User: The target is the DNA-directed RNA polymerase sigma-70 factor from a Planctomycetota bacterium.

Target sequence: MLASLPFAVPCGTLHTMAEQGIAVLAAPDLPDPAGERLRRFQAGDHQAFAELVAEHQALALAVANRITADRDAAADVVQEAFLRLVRHAGDYRPDRPFRPWFLHIVRNLAIDCLRRRRPLAAVEHLAEATAPVVADATERSELRVRVAAILSELPDKYRTILIMRELEGIPAEDIAEQIGVDYGTTRWRLHQARRLFRDRWIARHGDWP

Starting minibinder: MSKKLEKLAKKLKKMNKDEVLDFLRELGFDVEEYPDSITLSKNGRDEVDFPKDEVDEIKFFVFHKFLFKYLYN

The two are predicted to dock like this:
Amino acid sequence: MLASLPFAVPCGTLHTMAEQGIAVLAAPDLPDPAGERLRRFQAGDHQAFAELVAEHQALALAVANRITADRDAAADVVQEAFLRLVRHAGDYRPDRPFRPWFLHIVRNLAIDCLRRRRPLAAVEHLAEATAPVVADATERSELRVRVAAILSELPDKYRTILIMRELEGIPAEDIAEQIGVDYGTTRWRLHQARRLFRDRWIARHGDWP
Amino acid sequence: MSKKLEKLAKKLKKMNKDEVLDFLRELGFDVEEYPDSITLSKNGRDEVDFPKDEVDEIKFFVFHKFLFKYLYN
Repeated sequence: MLASLPFAVPCGTLHTMAEQGIAVLAAPDLPDPAGERLRRFQAGDHQAFAELVAEHQALALAVANRITADRDAAADVVQEAFLRLVRHAGDYRPDRPFRPWFLHIVRNLAIDCLRRRRPLAAVEHLAEATAPVVADATERSELRVRVAAILSELPDKYRTILIMRELEGIPAEDIAEQIGVDYGTTRWRLHQARRLFRDRWIARHGDWP
Repeated sequence: MSKKLEKLAKKLKKMNKDEVLDFLRELGFDVEEYPDSITLSKNGRDEVDFPKDEVDEIKFFVFHKFLFKYLYN
């Protein structure tokens, strides 16, 4: 059992995710062991939840760390993701794959984590006094915060597909399988997502680069 | 903003269409030109289409890919 559960109000978009952001296969597929474990947890089987954590913790940490580029932040994101699972288990639809649904929660929490970070502008003069490697890392960290802010402004389905493609590096064909839409729809969503990202970038900076 | 990204942006703004397409080829994209469109792909996957006369959209696509590669490899 996790001895210290964070009490932070969710930064998440769970209601948004449930509405539009996760496209999963509607038709019954092979039984989903993780989905079954969640149903058992809802029925009072606390060991089923421990099995869910054991099975998914490493994957969730890898995704969160990929997005945040900060191991401590990623650990906090994963802990919050499992707390959300406990609080919102009833939102899971048993006819849909558990893993894509859960990773969507992880992704949105990771983006919210980055978006809420304070700017590191106060360390600009420190970066000038330190090695170029430190200055570059600081600059990338600040830019990740700005990118996360833009991603947070996008509709959920466009934000999710950009994260999958650009941050996690998942090929468009594999994204199509995970979100349960055809490849043409996936390509169109990626195109629209990039256009929306561009529009928000211009709105913030006055011009595209 | 990163000096690398600013330098890329300035370079892209000066490019004409052919220069942008050559730059994409240097980045490893397969570039297919059709009468009214351009299709980009990498290793036969992740196809994306642009109208032939939408050079700014293609330039932003390059910037977008470089931005995320810079941030996340």

Advisor: The structures and binding effects discussed here are inferred by computation, not observed in experiments.

User: The first round makes two replacements in the binder's third strand, D46G and V48T. What do they do?

Advisor: Asp46 forms a salt bridge with the target's Arg165 and a hydrogen bond to the backbone of Ala172, though it lies near the like-charged Glu173. Val48 only grazes Arg187 and Arg194. The pair leaves predicted binding about unchanged and is not kept. Gly46's backbone bonds to the target's Glu173 and Tyr183, and Thr48 bonds to Arg194. The binder's Glu47 takes over the bridge to Arg165, which may offset the loss.

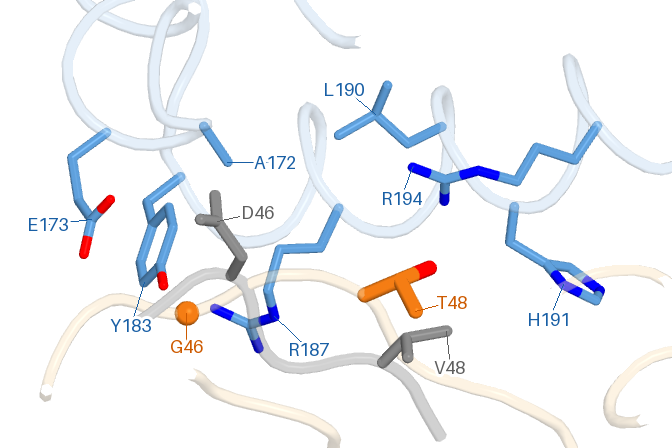
D46G and V48T near the target's Glu173, Tyr183 and Arg194, with old side chains gray, new ones orange and target residues blue. Here and below, any dashes link polar atoms that lie close in one sampled model; the text goes by what most predictions agree on, which may be fewer bonds.

User: What about E47P with Y72F?

Advisor: Glu47's backbone bonds to the target's Tyr183 and Arg187. Tyr72, at the binder's tip, bonds to the backbone of Arg66 and rests against Ile67, Arg144 and Leu167. This design comes out ahead in the prediction and becomes the baseline. Pro47 lies against Arg187 and keeps that backbone bond, while Phe72 loses the Arg66 bond but reaches Leu114. Proline may stiffen the strand, and phenylalanine may suit the greasy pocket, but their effects can't be separated.

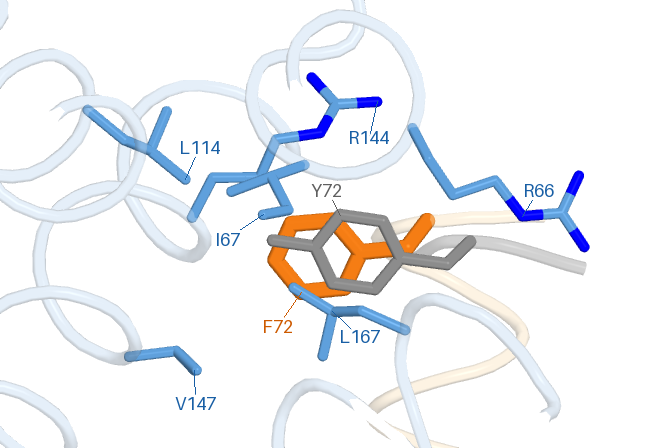
Y72F among the target's Arg66, Ile67, Leu114, Arg144 and Leu167.

User: And F63Y, in the third helix?

Advisor: Phe63 sits against the target's Trp201 and Trp208. Adding a hydroxyl is predicted to diminish binding, so Phe63 stays. Tyr63 touches Trp208 and Pro209, but both it and the binder's Phe60 lose Trp201. The polar group probably shifts the ring within this aromatic cluster.

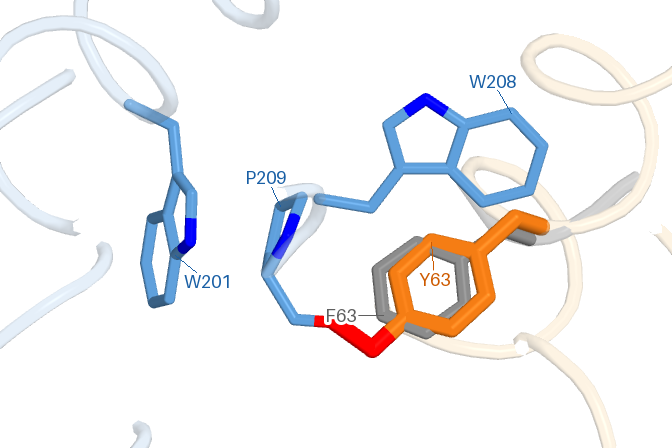
F63Y beside the target's Trp201, Trp208 and Pro209.

User: How do F68S and F72L fare together?

Advisor: Phe68 covers the target's Val147, Glu166, Leu167 and Phe197, while Phe72 meets Ile67, Leu114, Arg144 and Leu167. The pair comes out far behind in the prediction and is dropped. Ser68 touches only Glu166, with a hydrogen bond, and Leu72 keeps only Leu167. One new bond seems a poor trade for so much hydrophobic contact.

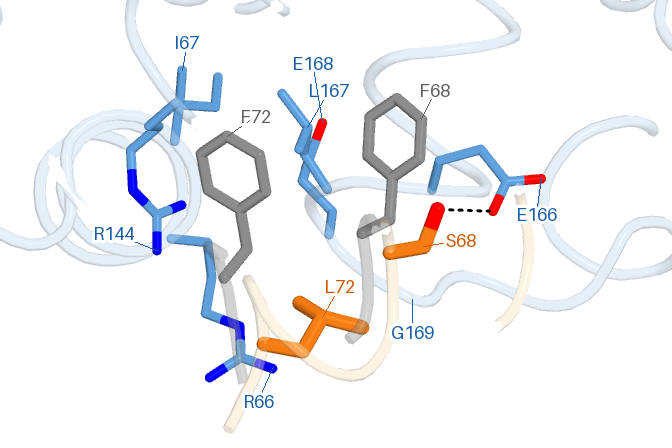
F68S and F72L near the target's Ile67, Arg144, Glu166 and Leu167.

User: What happens with L5K, in the first helix?

Advisor: Leu5 just brushes the target's Leu143. Lysine is predicted to diminish binding, and the baseline stands. Lys5 reaches the target's Trp201, but the binder's Met1 and Phe60 lose that ring, so it may displace better hydrophobic partners.

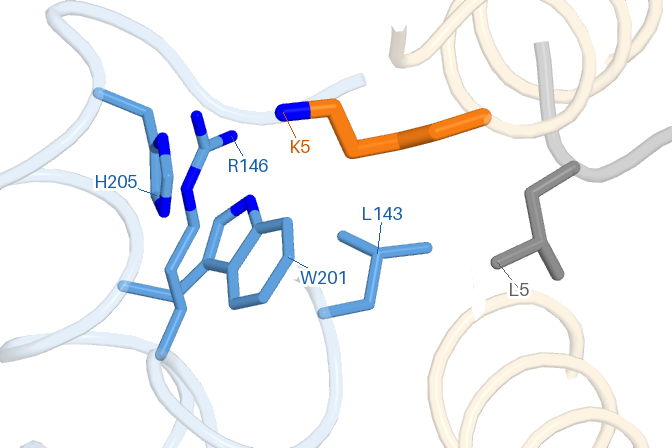
L5K near the target's Leu143 and Trp201.

User: Does K59H matter?

Advisor: Lys59 leans on the target's Trp208. The prediction is essentially level, and Lys59 remains. Histidine touches the same ring, suggesting that either side chain serves here.

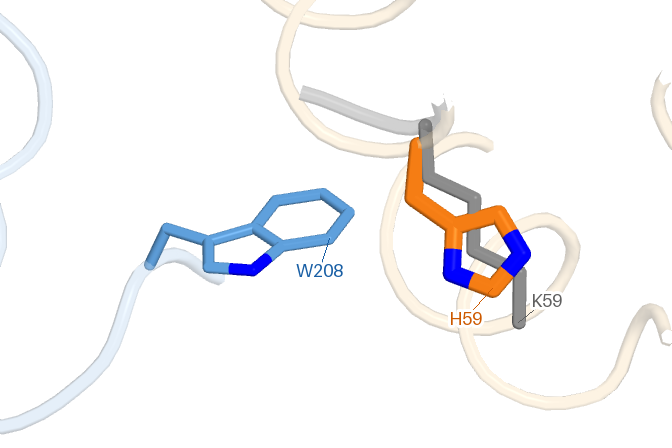
K59H beside the target's Trp208.

User: What does H64F do?

Advisor: His64 hydrogen-bonds to the target's Glu166 and also contacts Arg194 and Phe197. The replacement is predicted to boost binding and joins the baseline. Phe64 keeps all those neighbors without the hydrogen bond, and the binder's Val48 now settles against Arg194. The site appears to value a nonpolar ring above that bond.

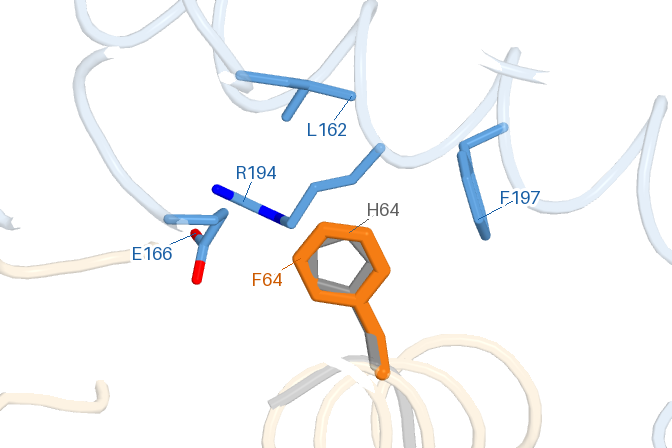
H64F among the target's Leu162, Glu166, Arg194 and Phe197.

User: D49K reverses a charge. What follows?

Advisor: Asp49 forms a salt bridge with the target's Arg187. Predicted binding hardly moves, and the replacement is not adopted. Lys49 finds no lasting partner, so the bridge probably contributes little.

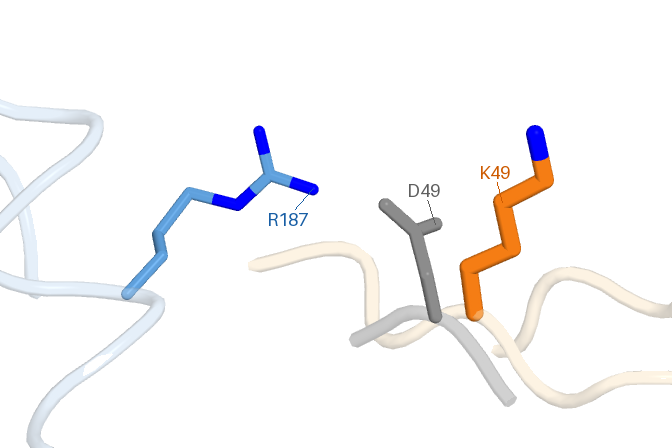
D49K near the target's Arg187.

User: And L67A?

Advisor: The binder's Leu67 nestles among the target's Leu143, Val147, Phe197 and Trp201. Alanine is predicted to diminish binding sharply, so leucine stays. Ala67 holds none of those contacts, while the binder's Phe63 loses Trp201 and its Leu71 loses Val147. Leu67 looks like an anchor that also seats its neighbors.

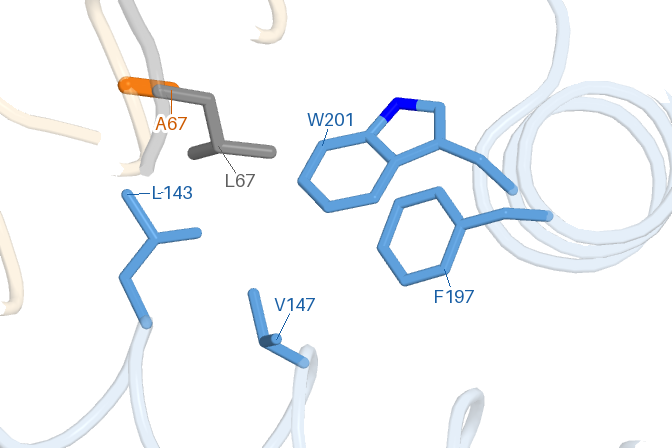
L67A facing the target's Leu143, Val147, Phe197 and Trp201.

User: What about L12G with F60Y?

Advisor: Leu12 touches the target's Trp208, and Phe60 lies among Phe197, Arg198, Trp201 and Trp208. The design falls behind in the prediction and is set aside. Gly12 makes no stable contact. Tyr60 bonds to the backbone of Arg194 and Arg198 but leaves Phe197 and Trp201. Lost packing at either position could be responsible, and glycine may also loosen the first helix.

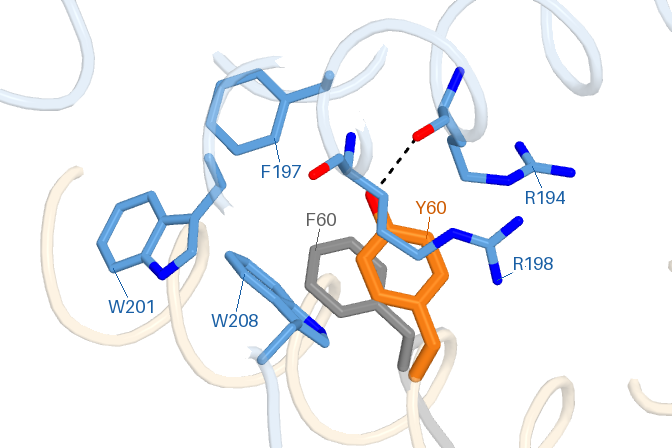
F60Y near the target's Arg194, Phe197, Arg198, Trp201 and Trp208.

User: How about K65L and F68M?

Advisor: Lys65 forms a salt bridge with the target's Glu166, though it sits near the positive Arg165. Phe68 spans Val147, Glu166, Leu167 and Phe197. Together the replacements are predicted to diminish binding, and neither is kept. Leu65 scarcely reaches Glu166, and Met68 retains only Val147. The missing bridge, the missing ring or both may explain it.

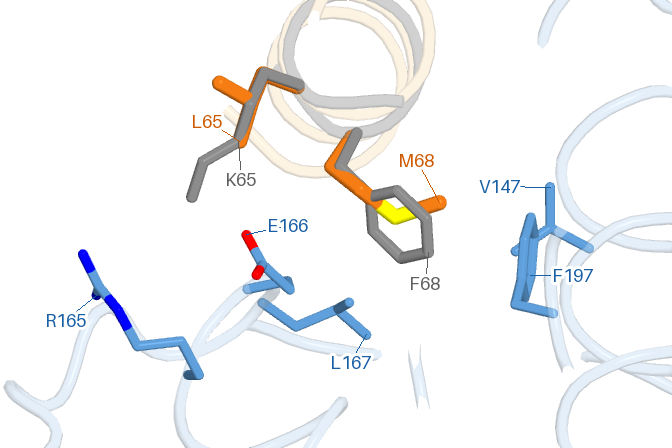
K65L and F68M near the target's Val147, Glu166, Leu167 and Phe197.

User: What does this round's E6F change?

Advisor: Glu6 has no persistent contact with the target. The prediction shows no real difference, so the baseline holds. Phe6 finds no partner either, and a large hydrophobic group presumably offers little without a surface to cover.

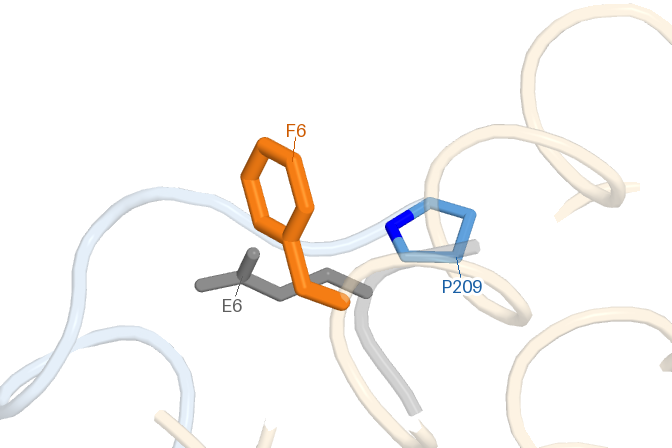
E6F with the target's Pro209.

User: And P47W?

Advisor: Pro47 rests on the target's Arg187 and bonds to it through the backbone. Tryptophan comes out behind in the prediction and is discarded. It still touches Arg187 but loses the bond, so backbone geometry may matter more here than bulk.

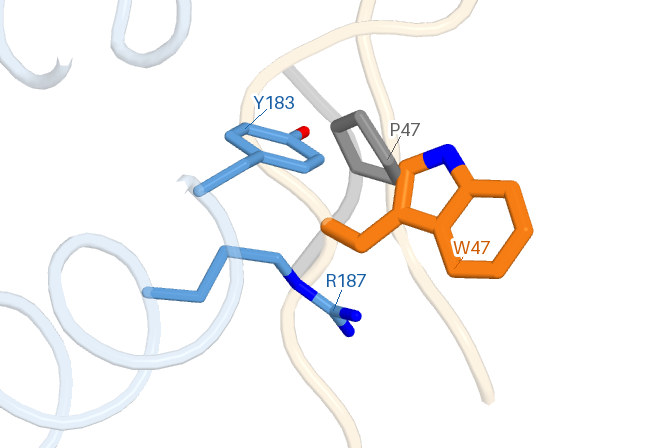
P47W beside the target's Tyr183 and Arg187.

User: What does D46G do alone?

Advisor: Asp46 still engages the target's Arg165 and the backbone of Ala172. This time the replacement is predicted to diminish binding, and Asp46 stays. Gly46 has no firm contact. In the first round, the binder also carried Thr48, and its Glu47 could take over the salt bridge. Pro47 cannot, which may explain the difference.

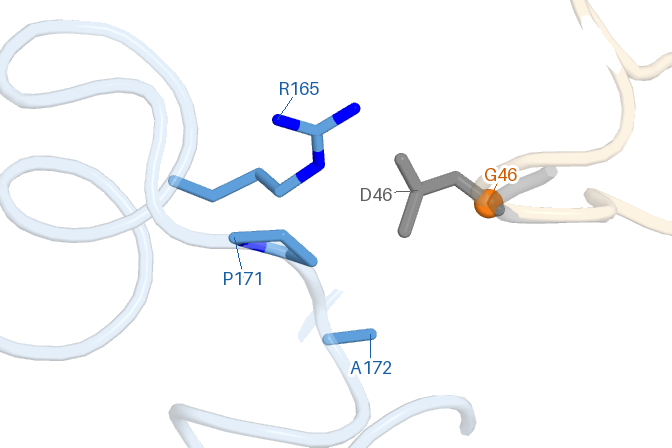
D46G near the target's Arg165, Pro171 and Ala172.

User: What about P47D with V48T?

Advisor: Pro47 contacts the target's Arg187, and Val48 contacts Arg194. The prediction puts this pair behind, so both originals remain. Asp47 keeps Arg187 and adds a backbone bond to Tyr183, while Thr48 only skims the two arginines. Losing proline's rigidity or valine's packing could account for the result.

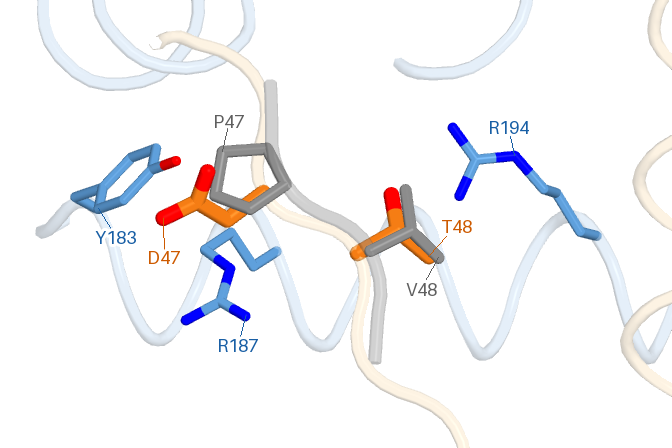
P47D and V48T near the target's Tyr183, Arg187 and Arg194.

User: How does K13E fare?

Advisor: Lys13 forms a salt bridge with the target's Asp207, lies against Trp208 and bonds to its backbone. Binding is predicted to stay much the same, and the baseline is unchanged. Glu13 loses all of this, suggesting that these edge contacts are dispensable.

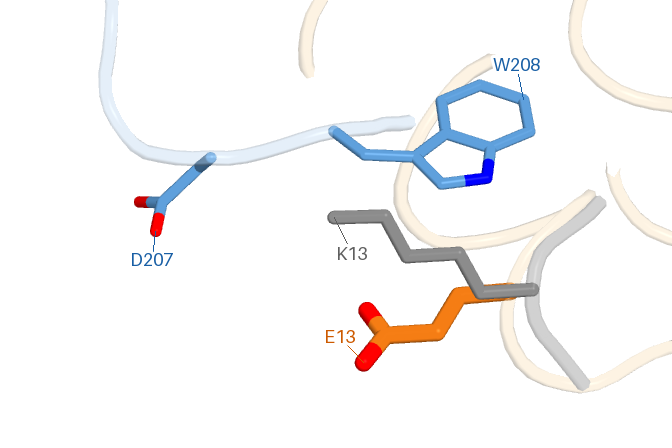
K13E near the target's Asp207 and Trp208.

User: And E57K with L71Q?

Advisor: Glu57 pairs with the target's Arg195. Leu71 touches Arg140, Leu143, Arg144 and Val147, and its backbone bonds to Arg144. This combination comes out far behind in the prediction and is dropped. Lys57 loses the bridge and lies against Arg198, while Gln71 keeps leucine's contacts. A positive charge among arginines may be costly, as may a polar amide against hydrophobic residues, but neither is tested alone.

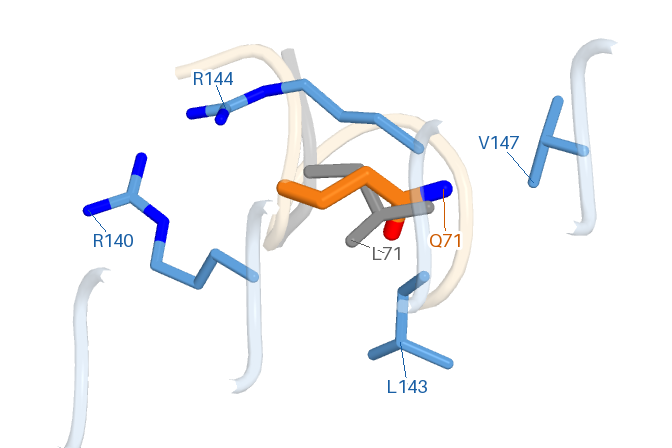
L71Q among the target's Arg140, Leu143, Arg144 and Val147.

User: What do L40I and L71A do?

Advisor: Leu40, in the second strand, makes no regular contact with the target, while Leu71 lies against Arg140, Leu143, Arg144 and Val147. The pair is predicted to boost binding and becomes the baseline. Ile40 also stays off the target. Ala71 keeps only Leu143 and the backbone bond to Arg144, and the binder's Leu5 now meets Leu143. The contacts don't clearly explain the gain. Alanine might let the helix settle, or isoleucine might steady the fold.

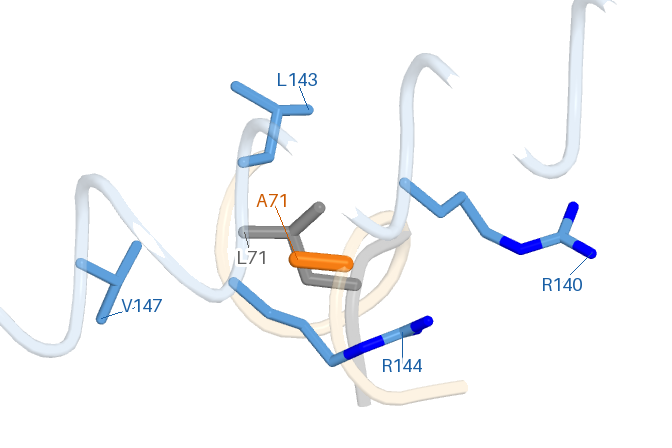
L71A beside the target's Arg140, Leu143, Arg144 and Val147.

User: Which design is best overall, and what does this target want?

Advisor: The best carries L40I, E47P, H64F, L71A and Y72F. It comes out far ahead of the start in the prediction, with a confidently modelled interface.

Its sequence: MSKKLEKLAKKLKKMNKDEVLDFLRELGFDVEEYPDSITISKNGRDPVDFPKDEVDEIKFFVFFKFLFKYAFN

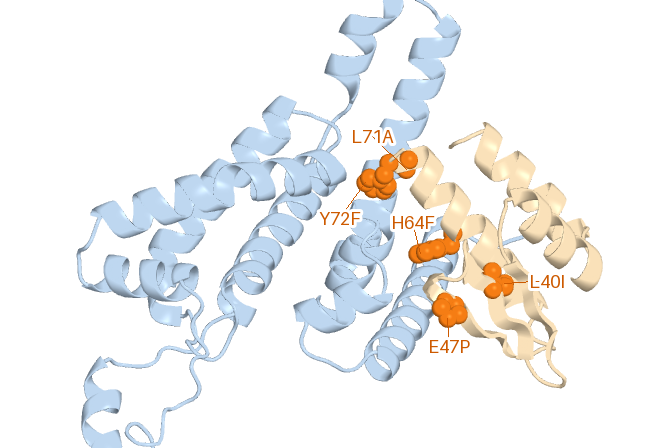
The final complex, with the target pale blue, the binder pale orange and side chains that differ from the start as orange spheres.

Above all, the predictions favor a hydrophobic face on the binder's third helix. Leu67 fills the patch formed by the target's Leu143, Val147, Phe197 and Trp201, and phenylalanine is preferred at binder positions 63 and 64. Phe60, Phe68 and Phe72 extend that face, and the small Ala71 fits within it, although the evidence for these comes from paired replacements.

Around that core, the predictions favor Asp46 against the target's Arg165, proline at binder position 47 beside Arg187, and probably Val48 against Arg194. Glu57 and Lys65 offer complementary charges that seem worth keeping, while binder positions 6, 13, 49 and 59 tolerate the replacements tried. The things to avoid are shrinking Leu67, removing the rings at 68 and 72, adding hydroxyls to the aromatic cluster and placing lysine at position 5. In these predictions, a new hydrogen bond rarely makes up for lost hydrophobic packing.